# A minibinder for the Clp protease subunit, mutation by mutation

The starting design is a 63-residue minibinder that lays its first β-strand alongside a strand of its target, the ATP-dependent Clp protease proteolytic subunit.

Target sequence: MNHIGNNIGNFSADTLLEEGIILLNGVIDGGLAQRVVCQLLYLEKKYPLRPIQMFINSPGGEVNAGMAIYDAMNYVSVEVQTVGIGSAASMAAFLLSSGSRGKRCALPNTEVMIHQPLGGAQGQAEDIIIAARHIEQTRARLNAILAKNTGKSMERIAEDTDRDYVMYAEEAREYGIIDQVIDTVPKAWR

Starting design: SDGIIITILFAGGIWTASARDEDGREVPARATFDDKTRITRIEYAKSPEEKTFDDANILDERL

Here is the predicted structure of the unmutated complex.
Amino acid sequence: MNHIGNNIGNFSADTLLEEGIILLNGVIDGGLAQRVVCQLLYLEKKYPLRPIQMFINSPGGEVNAGMAIYDAMNYVSVEVQTVGIGSAASMAAFLLSSGSRGKRCALPNTEVMIHQPLGGAQGQAEDIIIAARHIEQTRARLNAILAKNTGKSMERIAEDTDRDYVMYAEEAREYGIIDQVIDTVPKAWR
Amino acid sequence: SDGIIITILFAGGIWTASARDEDGREVPARATFDDKTRITRIEYAKSPEEKTFDDANILDERL
Repeated sequence: MNHIGNNIGNFSADTLLEEGIILLNGVIDGGLAQRVVCQLLYLEKKYPLRPIQMFINSPGGEVNAGMAIYDAMNYVSVEVQTVGIGSAASMAAFLLSSGSRGKRCALPNTEVMIHQPLGGAQGQAEDIIIAARHIEQTRARLNAILAKNTGKSMERIAEDTDRDYVMYAEEAREYGIIDQVIDTVPKAWR
Repeated sequence: SDGIIITILFAGGIWTASARDEDGREVPARATFDDKTRITRIEYAKSPEEKTFDDANILDERL
């Protein structure tokens, strides 16, 4: 008898990938970014006319890892549809908002949270000011993209992210993180 | 270098800074960001005994 739990799980993940579905689950780190970027490139090359669906359930993570995924989402020539499920926090909310326009979605009980990026450094004076500049440049870049994605001003984004700003799916739609709350598989995705 | 190790943190929209000398004693430090000029500035005292930043070391991105 086969290893139903393990084999079905692995087989299901591979089957979902071949159907154009990427699962972005867990903390965003270098390993997750490598996997997701490879999956985006693989799907675009193998299925160059089919939209990619990215299901996001993540507390966020490393900014540079999230930016690699963001860049790959824009690099591929096919639409990348994003679907929030469970939780999309921090960099995960950023990625959720970065799906193809009109195609950013969340399931009804998804919780979305945005906040200012965390950054820090330790070192001697000459090195520390360079690090501080990079942290500020990164914050400004992320906020500018989030402002573009939501239609909010840079000032509004900065104010709202001074503290953890938590939304449920419908509030996230009104804020501009997503375009639609969906409770069933859209016919076009079948 | 003056042997001072600086730690900075950006969290919750707020910069904080701390510094220690080569003996591990805390040295006053602060970090600020001017949103209009986009200059990040770090100030730290020259010794643990200094009470103000009037004579502090100043670092910014436009060195």

All structures and binding effects here are model predictions, and experiments might show something different.

Positions up to 63 below belong to the binder, and those above 100 to the target. Binder residues I6, I8 and F10 make backbone hydrogen bonds with target residues G123, A121 and G119, respectively. Their side chains meet the neighboring target helix, which presents A125, I128, A132, I135 and R139. From other binder strands, W15, F33, I42, Y44, L59 and E61 also reach this helix.

Each candidate is made from the working design, the best so far, and compared with it.

## E61Q

The predicted affinity with E61Q about equals that of the starting design. Glutamate rests against R133 on the target helix. Glutamine keeps that contact and adds I129, but neither this addition nor the removal of charge brings an evident benefit, so E61 stays.

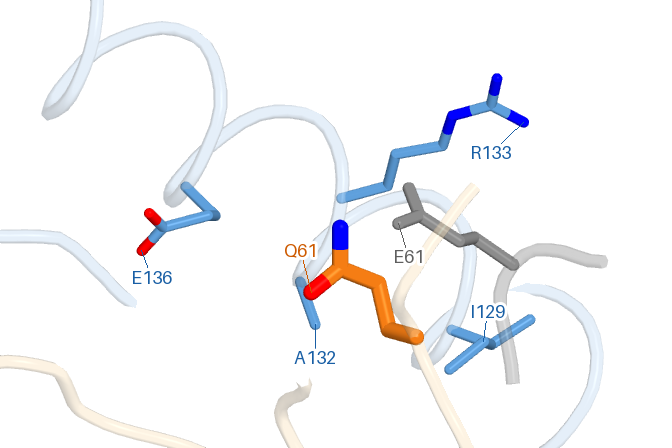
E61Q, with the old side chain gray, the new one orange, and target residues I129, A132, R133 and E136 blue. Throughout, dashed lines are the polar contacts of just the one model drawn; some don't hold up in repeat predictions, and the text doesn't count them.

## F10Y

After F10Y, computed binding is essentially unchanged. Tyrosine preserves the backbone bond to G119 and the contacts with I135 and R139, suggesting that either aromatic ring serves. It also reaches Q116, while L59 loses I129. F10 is retained.

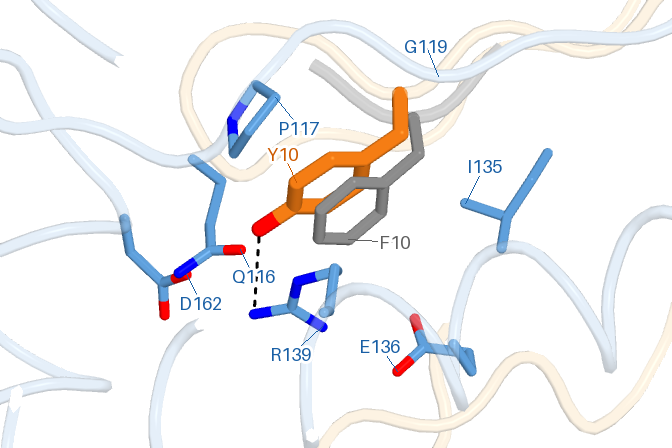
F10Y among target residues including Q116, G119, I135 and R139.

## E61I

E61I has the advantage over the working design in predicted binding. This fifth-strand position exchanges its contact with R133 for one with A132, whose methyl group plausibly suits a compact, nonpolar neighbor. Elsewhere, L59 gains I128, F33 leaves E136, Y44 leaves A125, and R38 is no longer near the like-charged R139, so the benefit may not be purely local. E61I is carried forward.

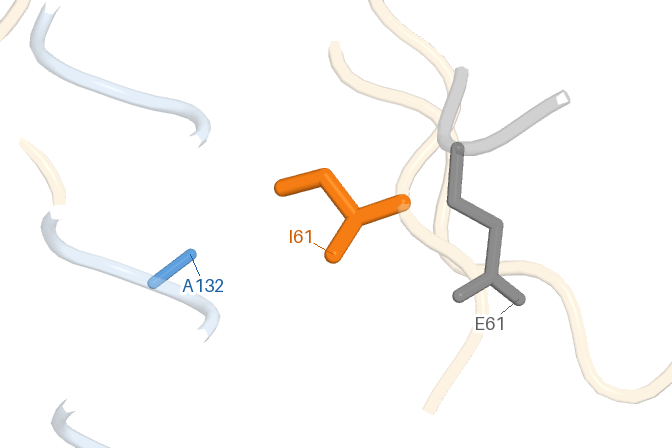
E61I beside target A132, with the old binder superimposed on the new pose.

## R62E

The R62E candidate is modelled as an equally effective binder. Arginine has no lasting target contact, and glutamate only grazes R133. Opposite charges can attract, but these apparently meet too loosely to matter. R62 stays.

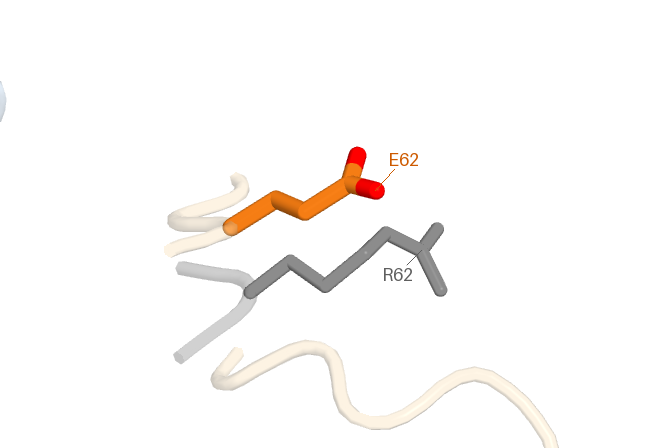
R62E, with no target residue close enough to draw.

## I61T

Swap in I61T and the candidate is expected to bind much like the working design. Threonine keeps A132 and adds R133. R38 gains a salt bridge to E136 but approaches R139, while L59 loses I128 and L63 loses E136. Threonine and isoleucine both branch at the β-carbon, so shape and contact with A132 may matter more than strict hydrophobicity. I61 remains.

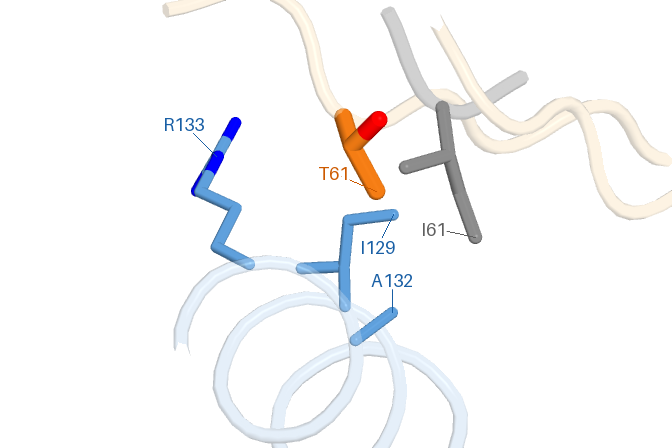
I61T with target residues I129, A132 and R133.

## I6T

I6T sharply reduces predicted target engagement. In the paired strand, isoleucine bonds to the G123 backbone and nestles against A125 and I128. Threonine yields no reliable bound arrangement, so its contacts cannot be read. A smaller side chain bearing a hydroxyl probably suits this nonpolar patch poorly. I6 stays.

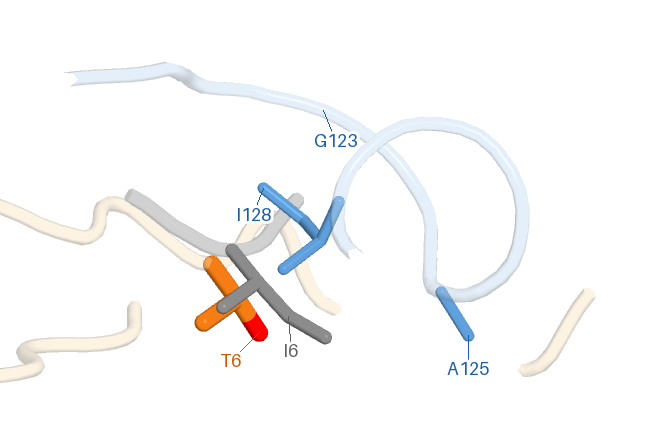
I6T with target residues G123, A125 and I128.

## K51T

The computed affinity with K51T roughly matches that of the working design. Neither residue at this loop position holds a steady contact with the target, which probably explains the indifference. K51 is kept.

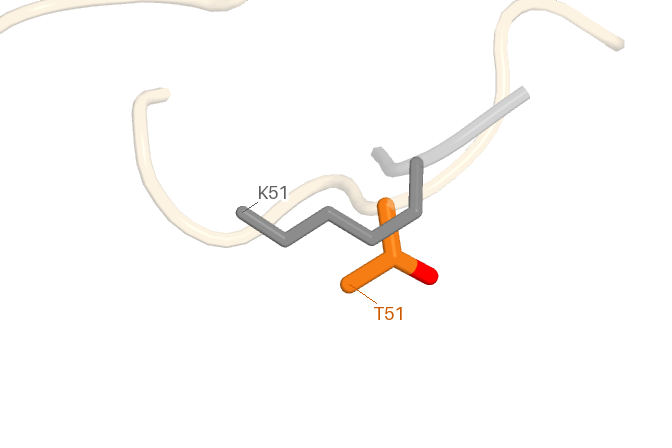
K51T, with no target residue within drawing distance.

## I6A

Predicted binding falls after I6A. Alanine keeps the backbone bond to G123 but no longer reaches A125 or I128. R62 gains E136, and L63 trades E136 for a backbone hydrogen bond to R139, evidently without compensating. With the G123 bond intact, the loss points to the value of isoleucine's nonpolar bulk, and I6 is retained.

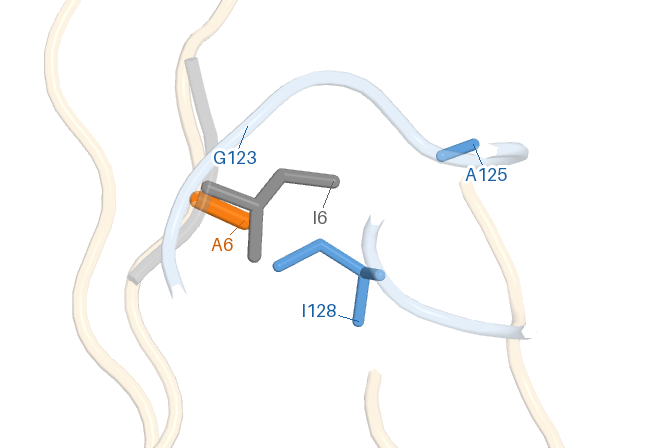
I6A beside target residues G123, A125 and I128.

## L9E

L9E ties with the working design in modelled binding. Leucine and glutamate both merely brush G119 and G120. Side chains alternate sides along a strand, so position 9 should face away from the helix, where a charge is more easily tolerated. L9 stays.

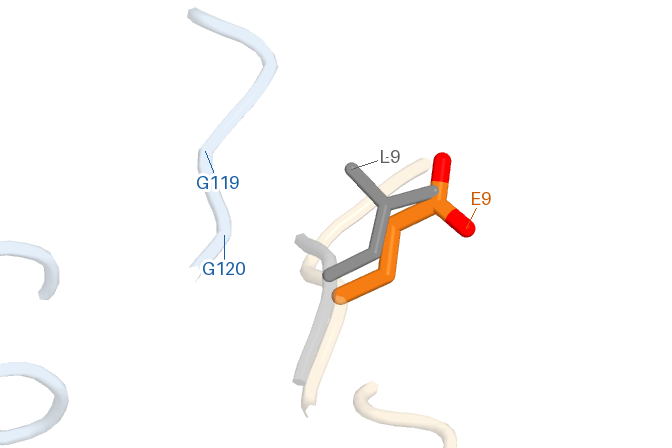
L9E near target residues G119 and G120.

## I5D

The I5D candidate is predicted to bind about equally well. Isoleucine lies against Q122 and G123 on the target strand. Aspartate keeps the Q122 contact and hydrogen-bonds to it, while T7 loses its own bond to Q122. These changes may simply cancel, and I5 remains.

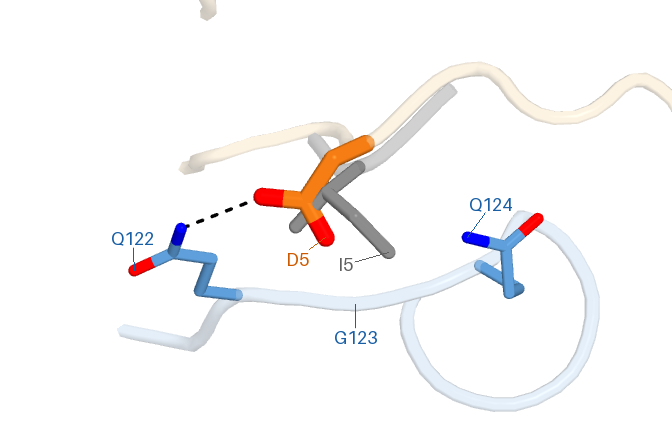
I5D with target residues Q122, G123 and Q124.

## L59I

With L59I swapped in, expected binding stays about the same. This fifth-strand position keeps A125 and I128 and adds I129. Either isomer seems adequate for this hydrophobic stretch of helix, and L59 is kept.

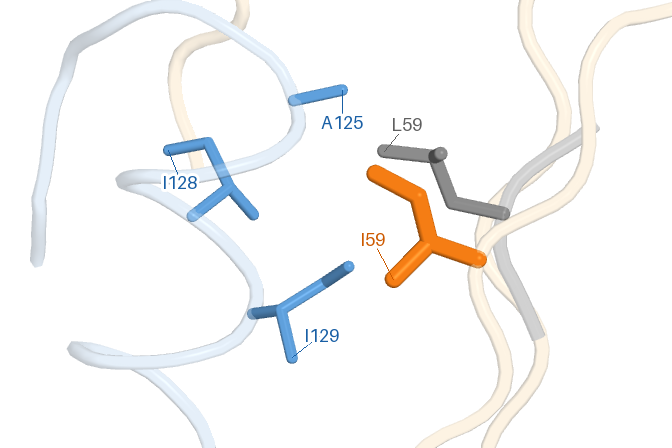
L59I beside target residues A125, I128 and I129.

## I4T

I4T leaves computed target engagement comparable to that of the working design. Both side chains sit in a binder loop and only skim G123 and Q124, so there is apparently little packing to lose. The mutation is not adopted.

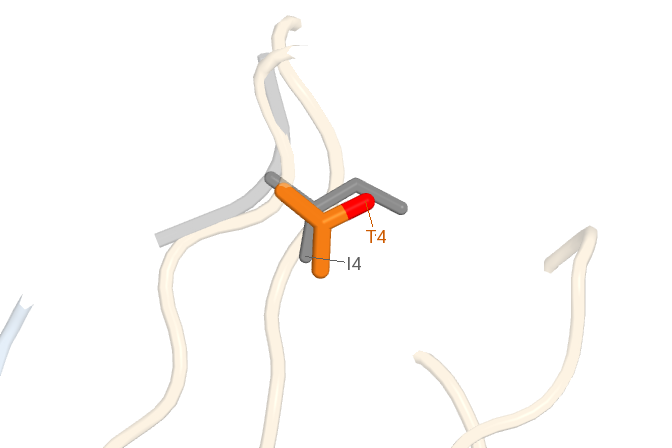
I4T, with no target residue near enough to show.

## A11I

The predicted affinity with A11I is level with that of the working design. The larger side chain turns a glancing contact between this first-strand position and target loop residue L118 into a fuller one. Extra nonpolar contact evidently need not bring a gain, and A11 stays.

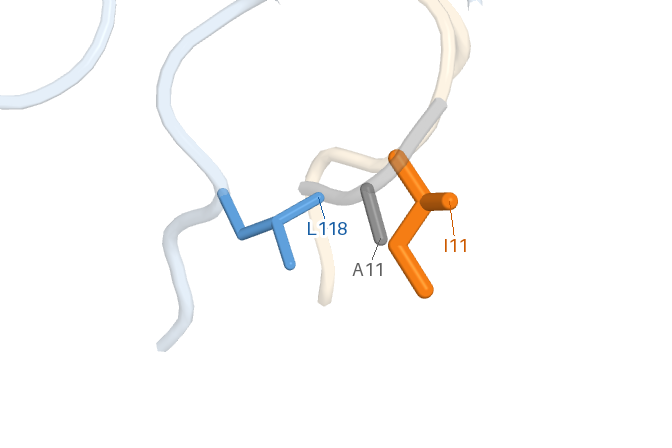
A11I next to target L118.

## T7G

After T7G, modelled binding is little changed. Glycine gives up threonine's hydrogen bond to Q122 and only lightly meets A121 and Q122. Meanwhile I61 gains I129, and L63 gains A132 and R133. Either the bond contributes little or these contacts offset its loss. T7 is retained.

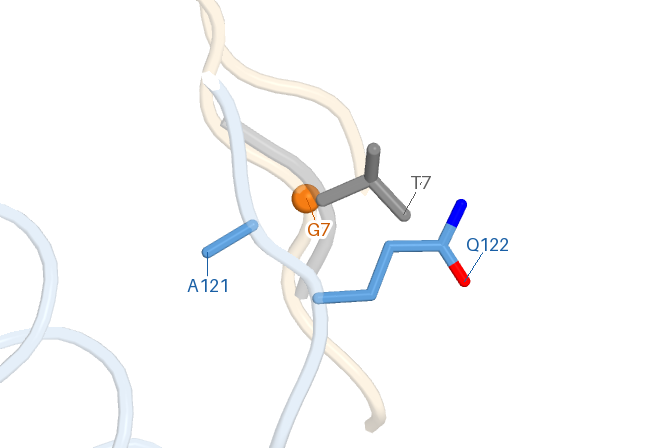
T7G alongside target residues A121 and Q122.

## I8W

I8W and the working design come out even in predicted binding. Tryptophan keeps the backbone bond to A121 and the contacts with I128 and A132, but loses the packing against A121. W15 loses A132 and I135, and F10 trades R139 for L118. The large ring seems to be accommodated at its neighbors' expense, and I8 stays.

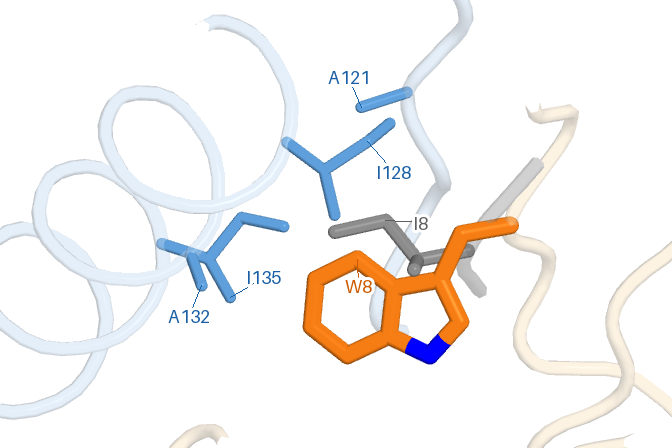
I8W among target residues A121, I128, A132 and I135.

## I6N

The I6N candidate is computed to be a far weaker binder. As with threonine, no dependable pose emerges, whereas isoleucine sits against A125 and I128. Both polar replacements fare worse than alanine, suggesting that burying a polar group here costs more than losing bulk alone. I6 remains.

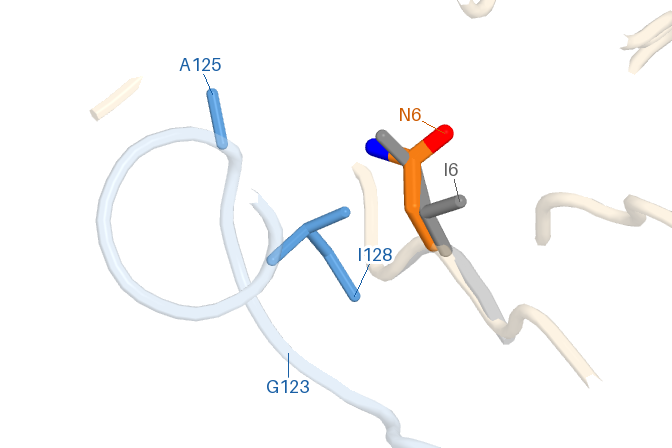
I6N with target residues G123, A125 and I128.

## I4Y

Swap in I4Y and the result is a stronger predicted binder. Like isoleucine and threonine, tyrosine only skims G123 and Q124, so its own contacts do not explain the gain. Elsewhere I61 gains I129, and L63 gains A132 and R133, but the same contacts appear with T7G without benefit. I4Y joins E61I in the working design.

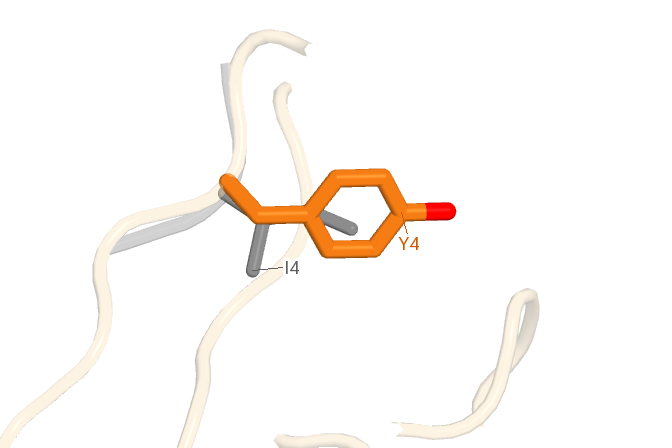
I4Y, with no target residue close enough to draw.

## T40L

T40L improves predicted target engagement. On the fourth strand, threonine has no steady target contact, while leucine just reaches A132. L9 also settles against L118, and R38 forms a salt bridge with E136, though near the like-charged R139. Leucine may extend the nonpolar face toward the helix, but its slight contact leaves the cause uncertain. T40L is carried forward.

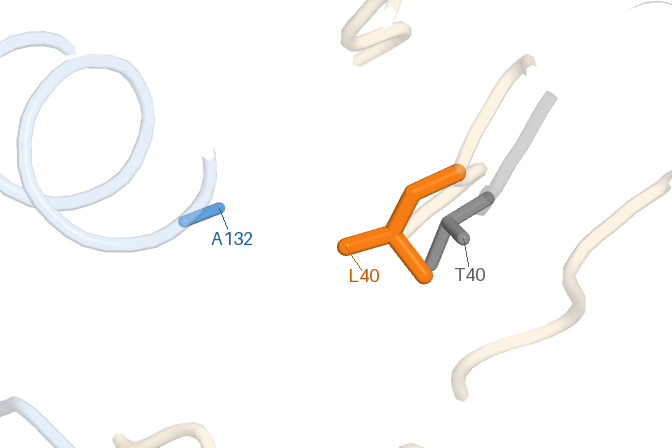
T40L near target A132.

## The final design

The best design overall combines I4Y, T40L and E61I, and its predicted binding is far better than that of the start.

Final sequence: SDGYIITILFAGGIWTASARDEDGREVPARATFDDKTRILRIEYAKSPEEKTFDDANILDIRL

Its interface is modelled with confidence. The original strand pairing persists, and L59, I61 and L63 line the target helix, with R62 adding a backbone hydrogen bond to R133.

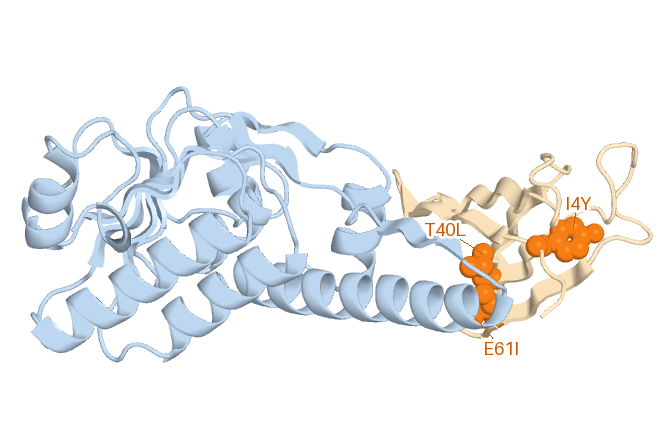
The final complex, with the target pale blue, the binder pale orange and side chains that differ from the start as orange spheres.

## What this target wants from a binder

The predictions favor a strand that pairs with target G119, A121 and G123 while turning hydrophobic side chains toward the adjacent helix. Binder position 6 is the most sensitive one tested: it favors isoleucine against A125 and I128, and shrinking it or, especially, making it polar should be avoided. Position 8 accepts isoleucine or tryptophan, and position 10 phenylalanine or tyrosine. W15 covers A132 and I135, though no candidate varies it.

Along the helix, the predictions favor leucine or isoleucine at 59, a β-branched residue at 61 against A132, and leucine over threonine at 40. They also prefer tyrosine at 4, for reasons the contacts leave open. The mutations tried at 5, 7, 9, 11, 51 and 62 make little predicted difference, so the priority is to preserve the backbone pairing and the nonpolar face against the helix.